# A minibinder for the helical face of type III pantothenate kinase

How does a small protein hold on to a surface that offers so little to grip? This site on type III pantothenate kinase from Actinomycetota centers on a helix rich in alanine and valine, bordered by charged side chains and a proline-containing loop. A binder must cover the shallow nonpolar surface while accommodating the polar groups around it.

Target sequence: MLLAVDVGNSQTVLATFDGDRRVGCWRVTTHARATSDELLMLWRGLLRDTVVTGVAACSTVPALLPALRRLLDSLAVPVTLIGPGVRTGVPLHVDNPREVGADRVVTALAAHELFGKKPDGGGRPVVVVDFGTSTNVDAVGPEGQFLGGALAPGLEVSLEALANRAAQLRSVELTVPTHAIGKNTVAALQSGVVLGFAGLVDGLVARIAAELVAQFGEPPVVVATGGLHPLVVDSCRSISEREPDLTVHGLRLAFERHQASGGGTASTRP

Starting binder: MKKTKKIELNGKEYTLDDFIEYIKIAKYAKKIGKNHKKENFIKLLRWLIKNFEKDLTDEQIDEVVELIIN

This is the structural model for those sequences.
Amino acid sequence: MLLAVDVGNSQTVLATFDGDRRVGCWRVTTHARATSDELLMLWRGLLRDTVVTGVAACSTVPALLPALRRLLDSLAVPVTLIGPGVRTGVPLHVDNPREVGADRVVTALAAHELFGKKPDGGGRPVVVVDFGTSTNVDAVGPEGQFLGGALAPGLEVSLEALANRAAQLRSVELTVPTHAIGKNTVAALQSGVVLGFAGLVDGLVARIAAELVAQFGEPPVVVATGGLHPLVVDSCRSISEREPDLTVHGLRLAFERHQASGGGTASTRP
Amino acid sequence: MKKTKKIELNGKEYTLDDFIEYIKIAKYAKKIGKNHKKENFIKLLRWLIKNFEKDLTDEQIDEVVELIIN
């Protein structure tokens, strides 16, 4: 099976693939100071009897890269480690392509392959709403181009900021309020968290959709990914598709492209 | 001569004011588009109404769009 590993700042996602079919998926806390031996022990514990025939990985945690690379080198299988300057075949239409995070690139790859193709064989734009540590609203062109996007606070960061101003947030059940004007602290928090955050997402998506139609003549498919809080995602009117694991699909696709072009040299540094 | 355009959908009366924000966004897309195409205005307007007025059918959305562009 192919192992896909997305090392994020808060969580690491591991997924196994049999062809294009995801077989297993695990989410664990990211430990930025983990050694290669600690990573190996964790991975063996999760994977158990799974035979890994290749690995695709990306990381947003620079401190973990030496240990991750050391582990990957020890596995003696084909490895694709997506990082700055690694070619994915995704056109990057931004001011500084080298600064685009590998996770955003492979996510754009998956977004186009899974949602950006029309039945008639043409393409359409995709907007990816990634509910992670931050909220990313990224635009993908109809030919799979990464166009850039918008960054906003993540839901958890927003909840934490509200908790610091309202001592009762931890005891408050999140629900969709009947009215936007909250008449007490609990109702006001529910309004701001559920309705306000959905409004932030919908506002960004509508503006980005206008730019995509202006440039390409086609409105986008809007895909939610990452941590999908049902109350918030259901309140976002602009979201039409949900794929929580878009990044690991992108890692699989990047691995397949790399193997097709004669890759497999993850450790060729002098 | 000012005309107040009205349409009844699902037992509720709508006017152009109920769709004004979608019209503004669709006009912006037309303005910034390279060719200023009416097609872009119509495509984005339909998309906005479809996503943000989820209780309307495709036929009712067509009626609203026709009301706006006439």

All structures and binding effects here come from computation, not measurement. The binder has 70 residues, so every residue numbered above 200 belongs to the target. Each variant is compared with the parent sequence, meaning the best design up to that point.

## The central helix and its flanking loops

In the starting binder, A29 in helix 1 rests on the target's A210. W47 in helix 2 lies against A209, P219, P220 and V222 and hydrogen-bonds to the P220 backbone. Is A29I/W47Y expected to be affinity-enhancing or affinity-reducing?

Prediction: Expected to be reducing. I29 meets V213 instead of A210, while Y47 gives up V222 and the hydrogen bond. Tyrosine may cover too little of this patch, though either substitution could be responsible.

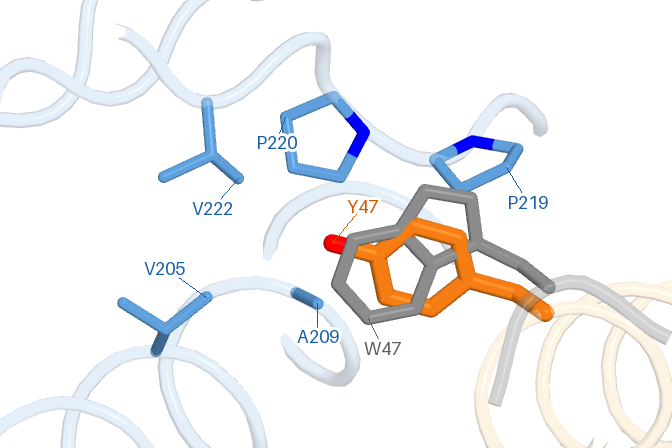
W47Y beside the target's A209, P219, P220 and V222, with the old side chain gray, the new one orange and target residues blue. In every panel, a dashed line is a polar contact in that particular model; some don't hold up in repeat predictions, and the text doesn't count them.

H36, in a binder loop, has no lasting contact with the target, and N51 in helix 2 only grazes R237 and S238. Does H36G/N51T improve complementarity at the interface?

Prediction: Yes, modelled binding improves, and this variant becomes the parent sequence. T51 settles against S238, and F52 gains contact with A206. Threonine's compact, branched side chain may suit this edge, although G36, still making no contact, could help by easing the loop's turn.

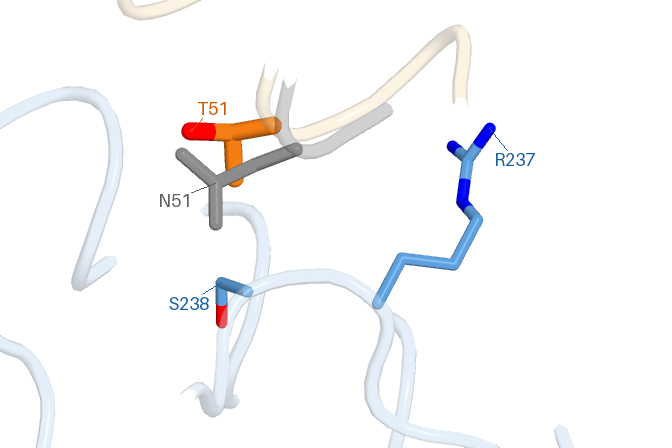
N51T near the target's R237 and S238.

K43 in helix 2 hydrogen-bonds to the backbone of the target's G217 and forms a salt bridge with E218. Which better describes the K43E variant: a stronger binder than the parent sequence, or a weaker one?

Prediction: A weaker one, as computed. E43 touches P219 but loses both polar interactions. A carboxylate cannot donate a hydrogen bond to a backbone carbonyl, and E218 probably repels it.

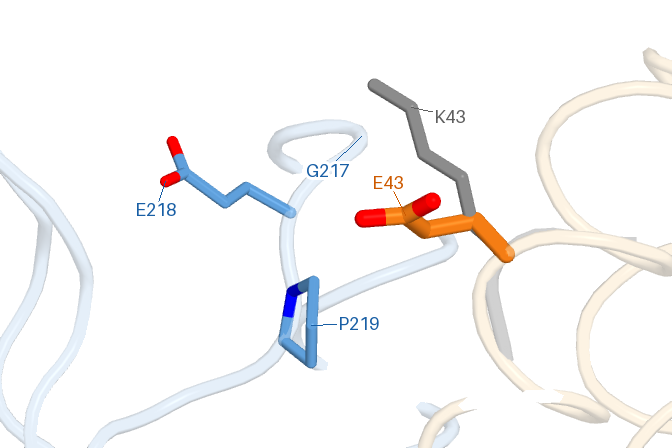
K43E with the target's G217, E218 and P219.

F52 in helix 2 contacts the target's D202, A206, R237 and S238, and its backbone hydrogen-bonds to R237. True or false: F52L makes the design a weaker binder.

Prediction: True, it is expected to become weaker. L52 keeps most of these contacts but misses A206, and K43 loses its salt bridge. The longer, flat phenyl ring probably spans the space between helix and loop better than leucine does.

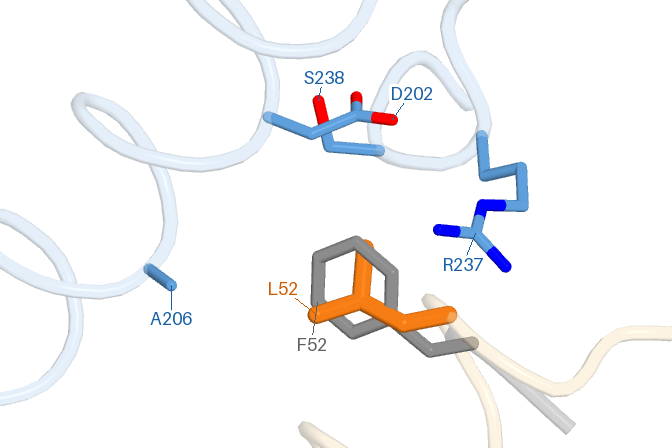
F52L among the target's D202, A206, R237 and S238.

## The alanine-rich face

The methyl group of the binder's A29 sits against the target's A210. Is A29R expected to raise or lower affinity?

Prediction: Expected to lower it. R29 leaves A210 and only brushes A214, and a new hydrogen bond from the binder's N35 to the A214 backbone does not compensate. A long, charged side chain seems ill-suited to such a close nonpolar contact.

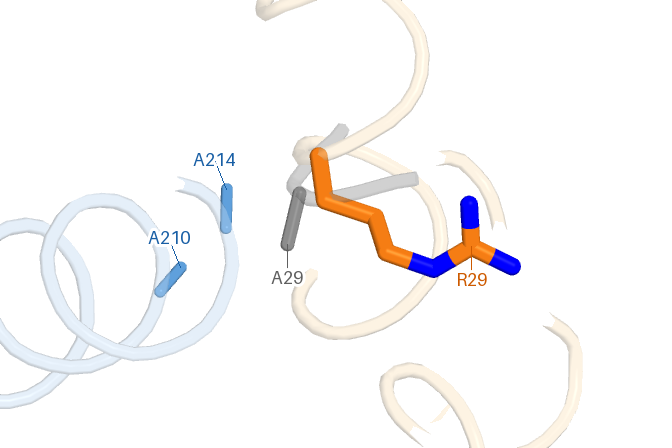
A29R near the target's A210 and A214.

L44 in helix 2 covers the target's A209, A210 and V213, while T51 leans on S238. Does L44W/T51S improve the fit to the target?

Prediction: No, modelled binding worsens greatly. W44 retains leucine's contacts and adds a hydrogen bond to the A206 backbone, but S51 slips off S238. The binder's Y28 gains contacts, while A29 loses A210, I32 loses A214 and K43 loses its salt bridge. The bulky indole may displace helix 1, although the serine could share the blame.

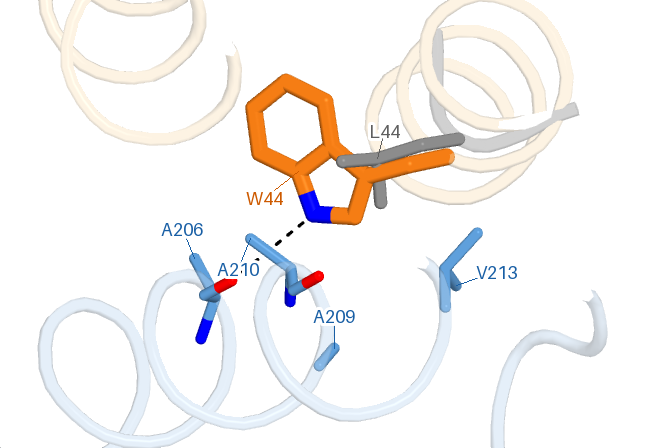
L44W against the target's A206, A209, A210 and V213.

I20 in helix 1 has no persistent target contact, and L44 still lies on A209, A210 and V213. Is the I20E/L44A variant a stronger binder than the parent sequence, or a weaker one?

Prediction: A stronger binder in the model, so both substitutions are carried forward. E20 makes no contact, and A44 keeps A210 and V213. I25 now reaches R207, A29 meets E211, and N40 shifts its hydrogen bond from the V213 backbone to that of A214. The I32 contact with A214 and the K43 salt bridge disappear. A smaller residue at 44 may let the helices settle more snugly, though its effect is not separated from that of I20E.

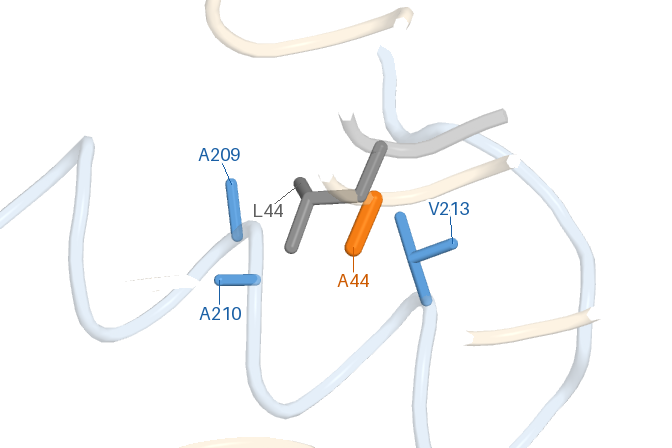
L44A facing the target's A209, A210 and V213.

## The proline patch and the binder's periphery

The binder's W47 spreads across the target's A209, P219, P220 and V222. True or false: W47P weakens binding.

Prediction: True, computed binding is far weaker, and no reliable bound arrangement emerges. Proline removes the broad ring and lacks the backbone NH that a helix needs, so it probably damages both the contact and helix 2.

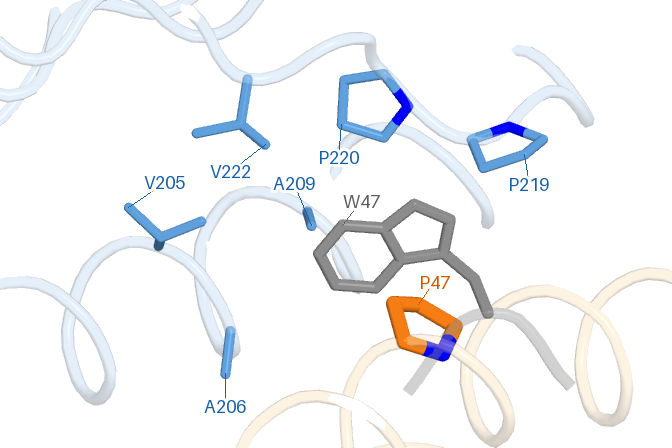
W47P with the target's A209, P219, P220 and V222.

K24 in helix 1 makes no sustained contact with the target. Is K24E expected to be affinity-enhancing or affinity-reducing?

Prediction: Expected to be neither, and the parent sequence keeps its lysine. E24 also makes no contact, which probably explains why reversing the charge matters so little.

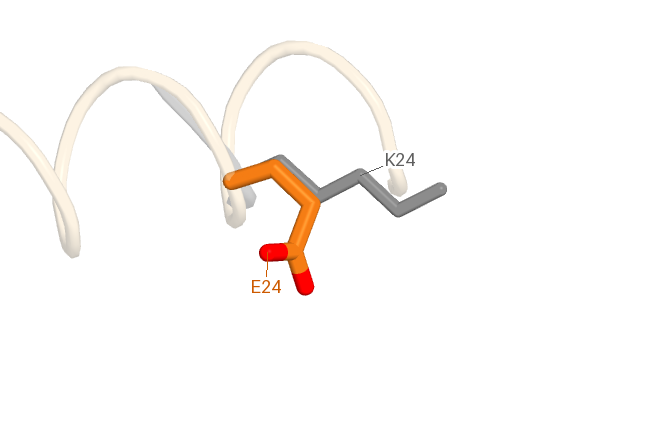
K24E, with no target residue close enough to be drawn.

G33, in the loop after binder helix 1, has no regular partner on the target. Does G33S improve complementarity?

Prediction: Yes, modelled binding improves, and the variant becomes the parent sequence. S33 rests against the target's A214. Serine probably fills a small gap near the end of the target helix, and it may also steady the binder's loop.

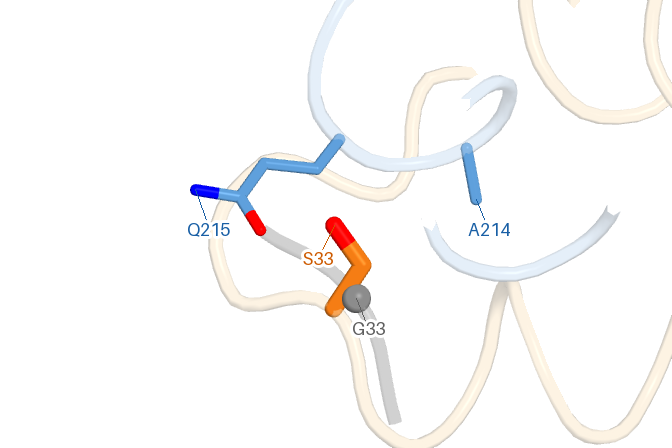
G33S beside the target's A214 and Q215.

## The two ends and the middle of the interface

The binder's S33 now touches A214 at one end of the site, and T51 touches S238 at the other. Which better describes S33G/T51N: a stronger binder or a weaker one?

Prediction: A much weaker one, as computed. G33 loses A214, and N51 merely skims R237 and S238, although W47 forms a hydrogen bond to the P220 backbone. Serine has already outperformed glycine on its own, and the size of this drop suggests that threonine contributes too.

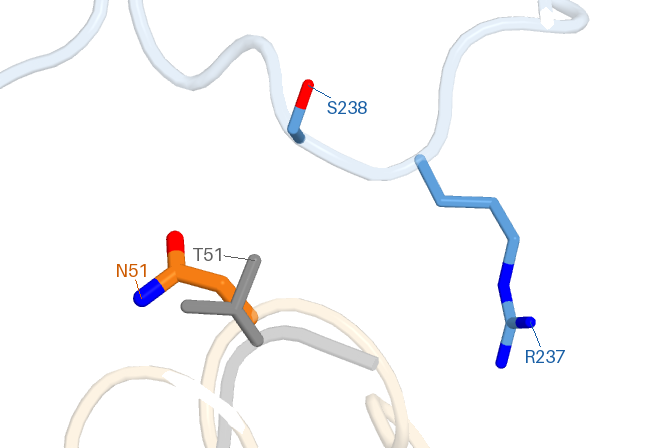
T51N near the target's R237 and S238.

In helix 2, A44 contacts the target's A210 and V213, and L48 contacts A206. True or false: A44L/L48V makes the design a weaker binder.

Prediction: True, it is expected to become far weaker. L44 regains A209, and the binder's Y28 and I32 pick up contacts, but V48 falls short of A206. A29 loses E211, and N40 returns to V213 from A214. This partly reverses the rearrangement seen with I20E/L44A, supporting a preference for a small residue at 44, although valine's shorter reach may also hurt.

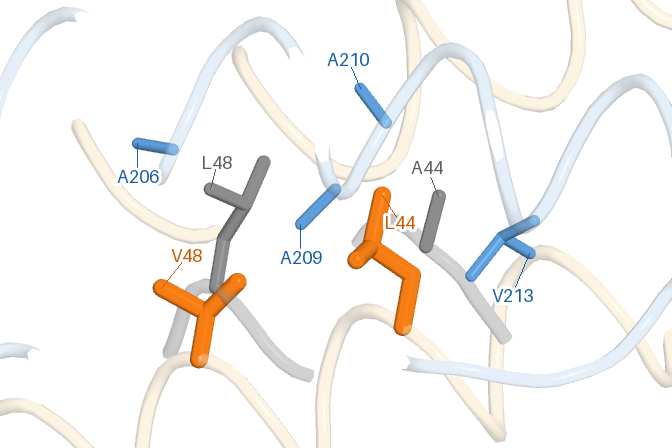
A44L/L48V facing the target's A206, A209, A210 and V213.

## The loops bordering the target helix

The binder's K43 touches G217 and hydrogen-bonds to its backbone, while F52 lies among D202, A206, R237 and S238. Is K43R/F52A expected to enhance or reduce affinity?

Prediction: Expected to reduce it. R43 keeps the hydrogen bond but not the packing, and A52 retains only its backbone hydrogen bond to R237. Since F52L alone is also unfavorable, losing the ring is the likelier cause.

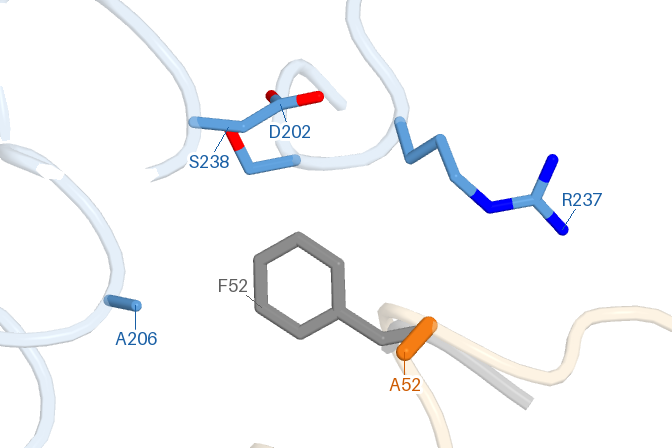
F52A among the target's D202, A206, R237 and S238.

The binder's W47 still covers A209, P219, P220 and V222. Does W47L make a better match to this patch?

Prediction: No, modelled binding worsens. L47 reaches A209 and P219 but neither P220 nor V222. Leucine is nonpolar and helix-friendly, so the loss points to a need for tryptophan's breadth.

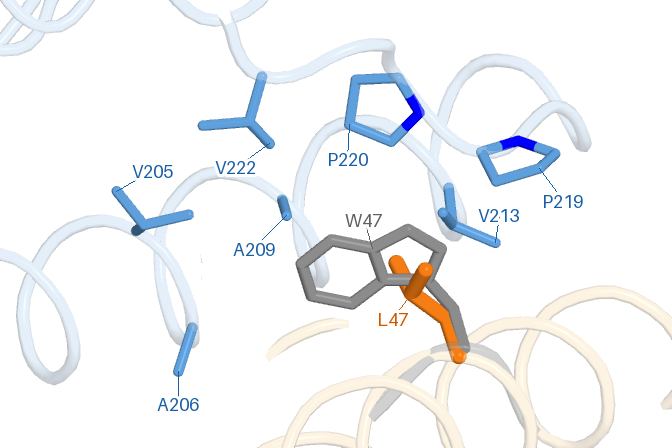
W47L with the target's A209, P219, P220 and V222.

## Along the target helix

I25 in helix 1 lies against the target's A206 and R207. N40 in helix 2 touches A214 and hydrogen-bonds to its backbone. Is I25A/N40M a stronger or a weaker binder than the parent sequence?

Prediction: A weaker one in the model. A25 only grazes A210, and M40 contacts A214 and G217 without the hydrogen bond. W47 gains V213, but this apparently cannot offset the lost isoleucine surface, the lost amide, or both.

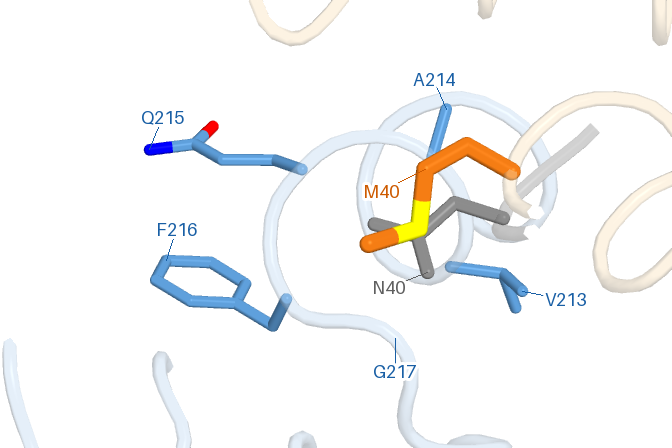
N40M beside the target's V213, A214 and G217.

The binder's A29 rests on A210 and E211, and L48 on A206. True or false: A29G/L48Y weakens binding to the target.

Prediction: True, computed binding is far weaker. Y48 contacts A206 and A210 and hydrogen-bonds to their backbones, and the binder's Y28 and W47 gain hydrogen bonds too. However, G29 has little contact left, I25 loses R207 and A44 loses A210. Tyrosine may crowd the interface, while glycine removes a methyl group and may loosen helix 1.

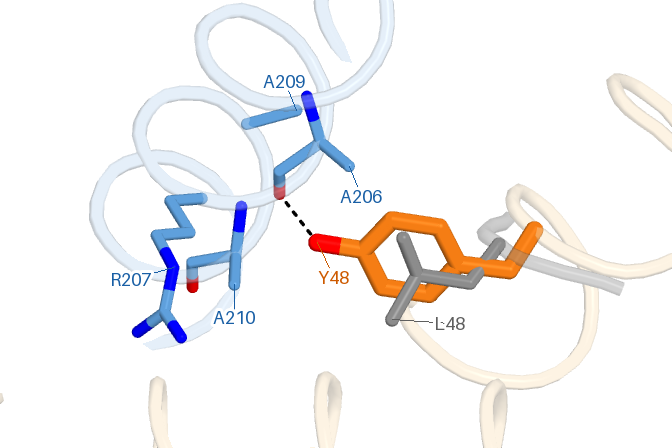
L48Y against the target's A206, R207, A209 and A210.

The binder's A29 and A44 both meet the target's A210, with A29 also touching E211 and A44 touching V213. Is A29D/A44K expected to be affinity-enhancing or affinity-reducing?

Prediction: Expected to be strongly reducing, with no dependable placement of the binder. Burying charges against alanine and valine is probably costly, and D29 may also be repelled by E211. Neither substitution can be singled out.

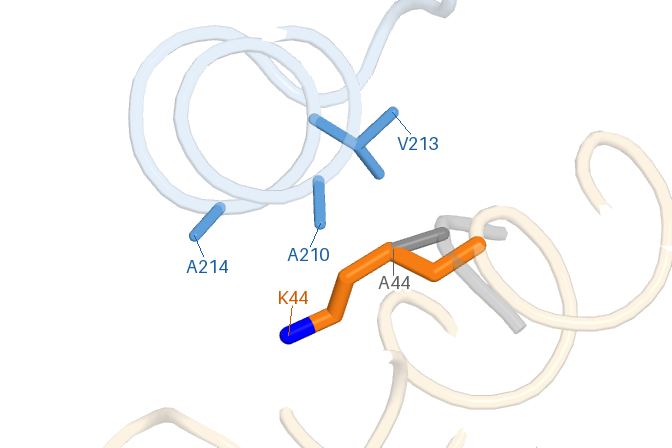
A44K near the target's A210, V213 and A214.

## What this target wants

The best design is the G33S variant, which carries I20E, G33S, H36G, L44A and N51T. It is predicted to bind far better than the starting binder, through a confidently modelled interface.

Final binder: MKKTKKIELNGKEYTLDDFEEYIKIAKYAKKISKNGKKENFIKALRWLIKTFEKDLTDEQIDEVVELIIN

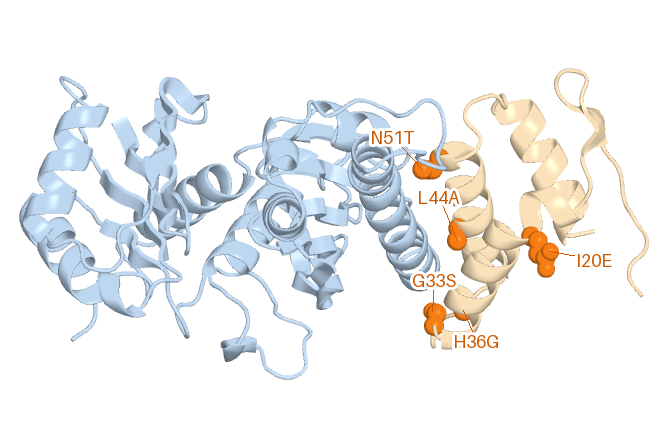
The final complex, with the target pale blue, the binder pale orange and side chains that differ from the start shown as orange spheres.

The predictions favor small nonpolar side chains where the binder meets the middle of the target helix, with A29 and A44 facing A210, flanked by the longer I25 and L48 over A206. They favor aromatic rings where the surface opens out: W47 across A209, P219, P220 and V222, and F52 between A206 and the R237 loop. Single substitutions support A29, W47 and F52, whereas the evidence for I25, A44 and L48 comes from paired changes.

At the edges, the predictions favor S33 against A214 and, less certainly, T51 against S238. Hydrogen-bond donors suit the exposed target backbone, with N40 at A214 and K43 at G217. The binder's E21 also pairs with R207, and K54 hydrogen-bonds to the R237 backbone, though neither is tested by substitution.

The predictions argue against bulk or charge at binder positions 29 and 44, smaller side chains at 47 and 52, proline in place of W47, and an acid at 43. Extra hydrogen bonds are not expected to rescue a variant that disturbs the close fit over the target's alanines.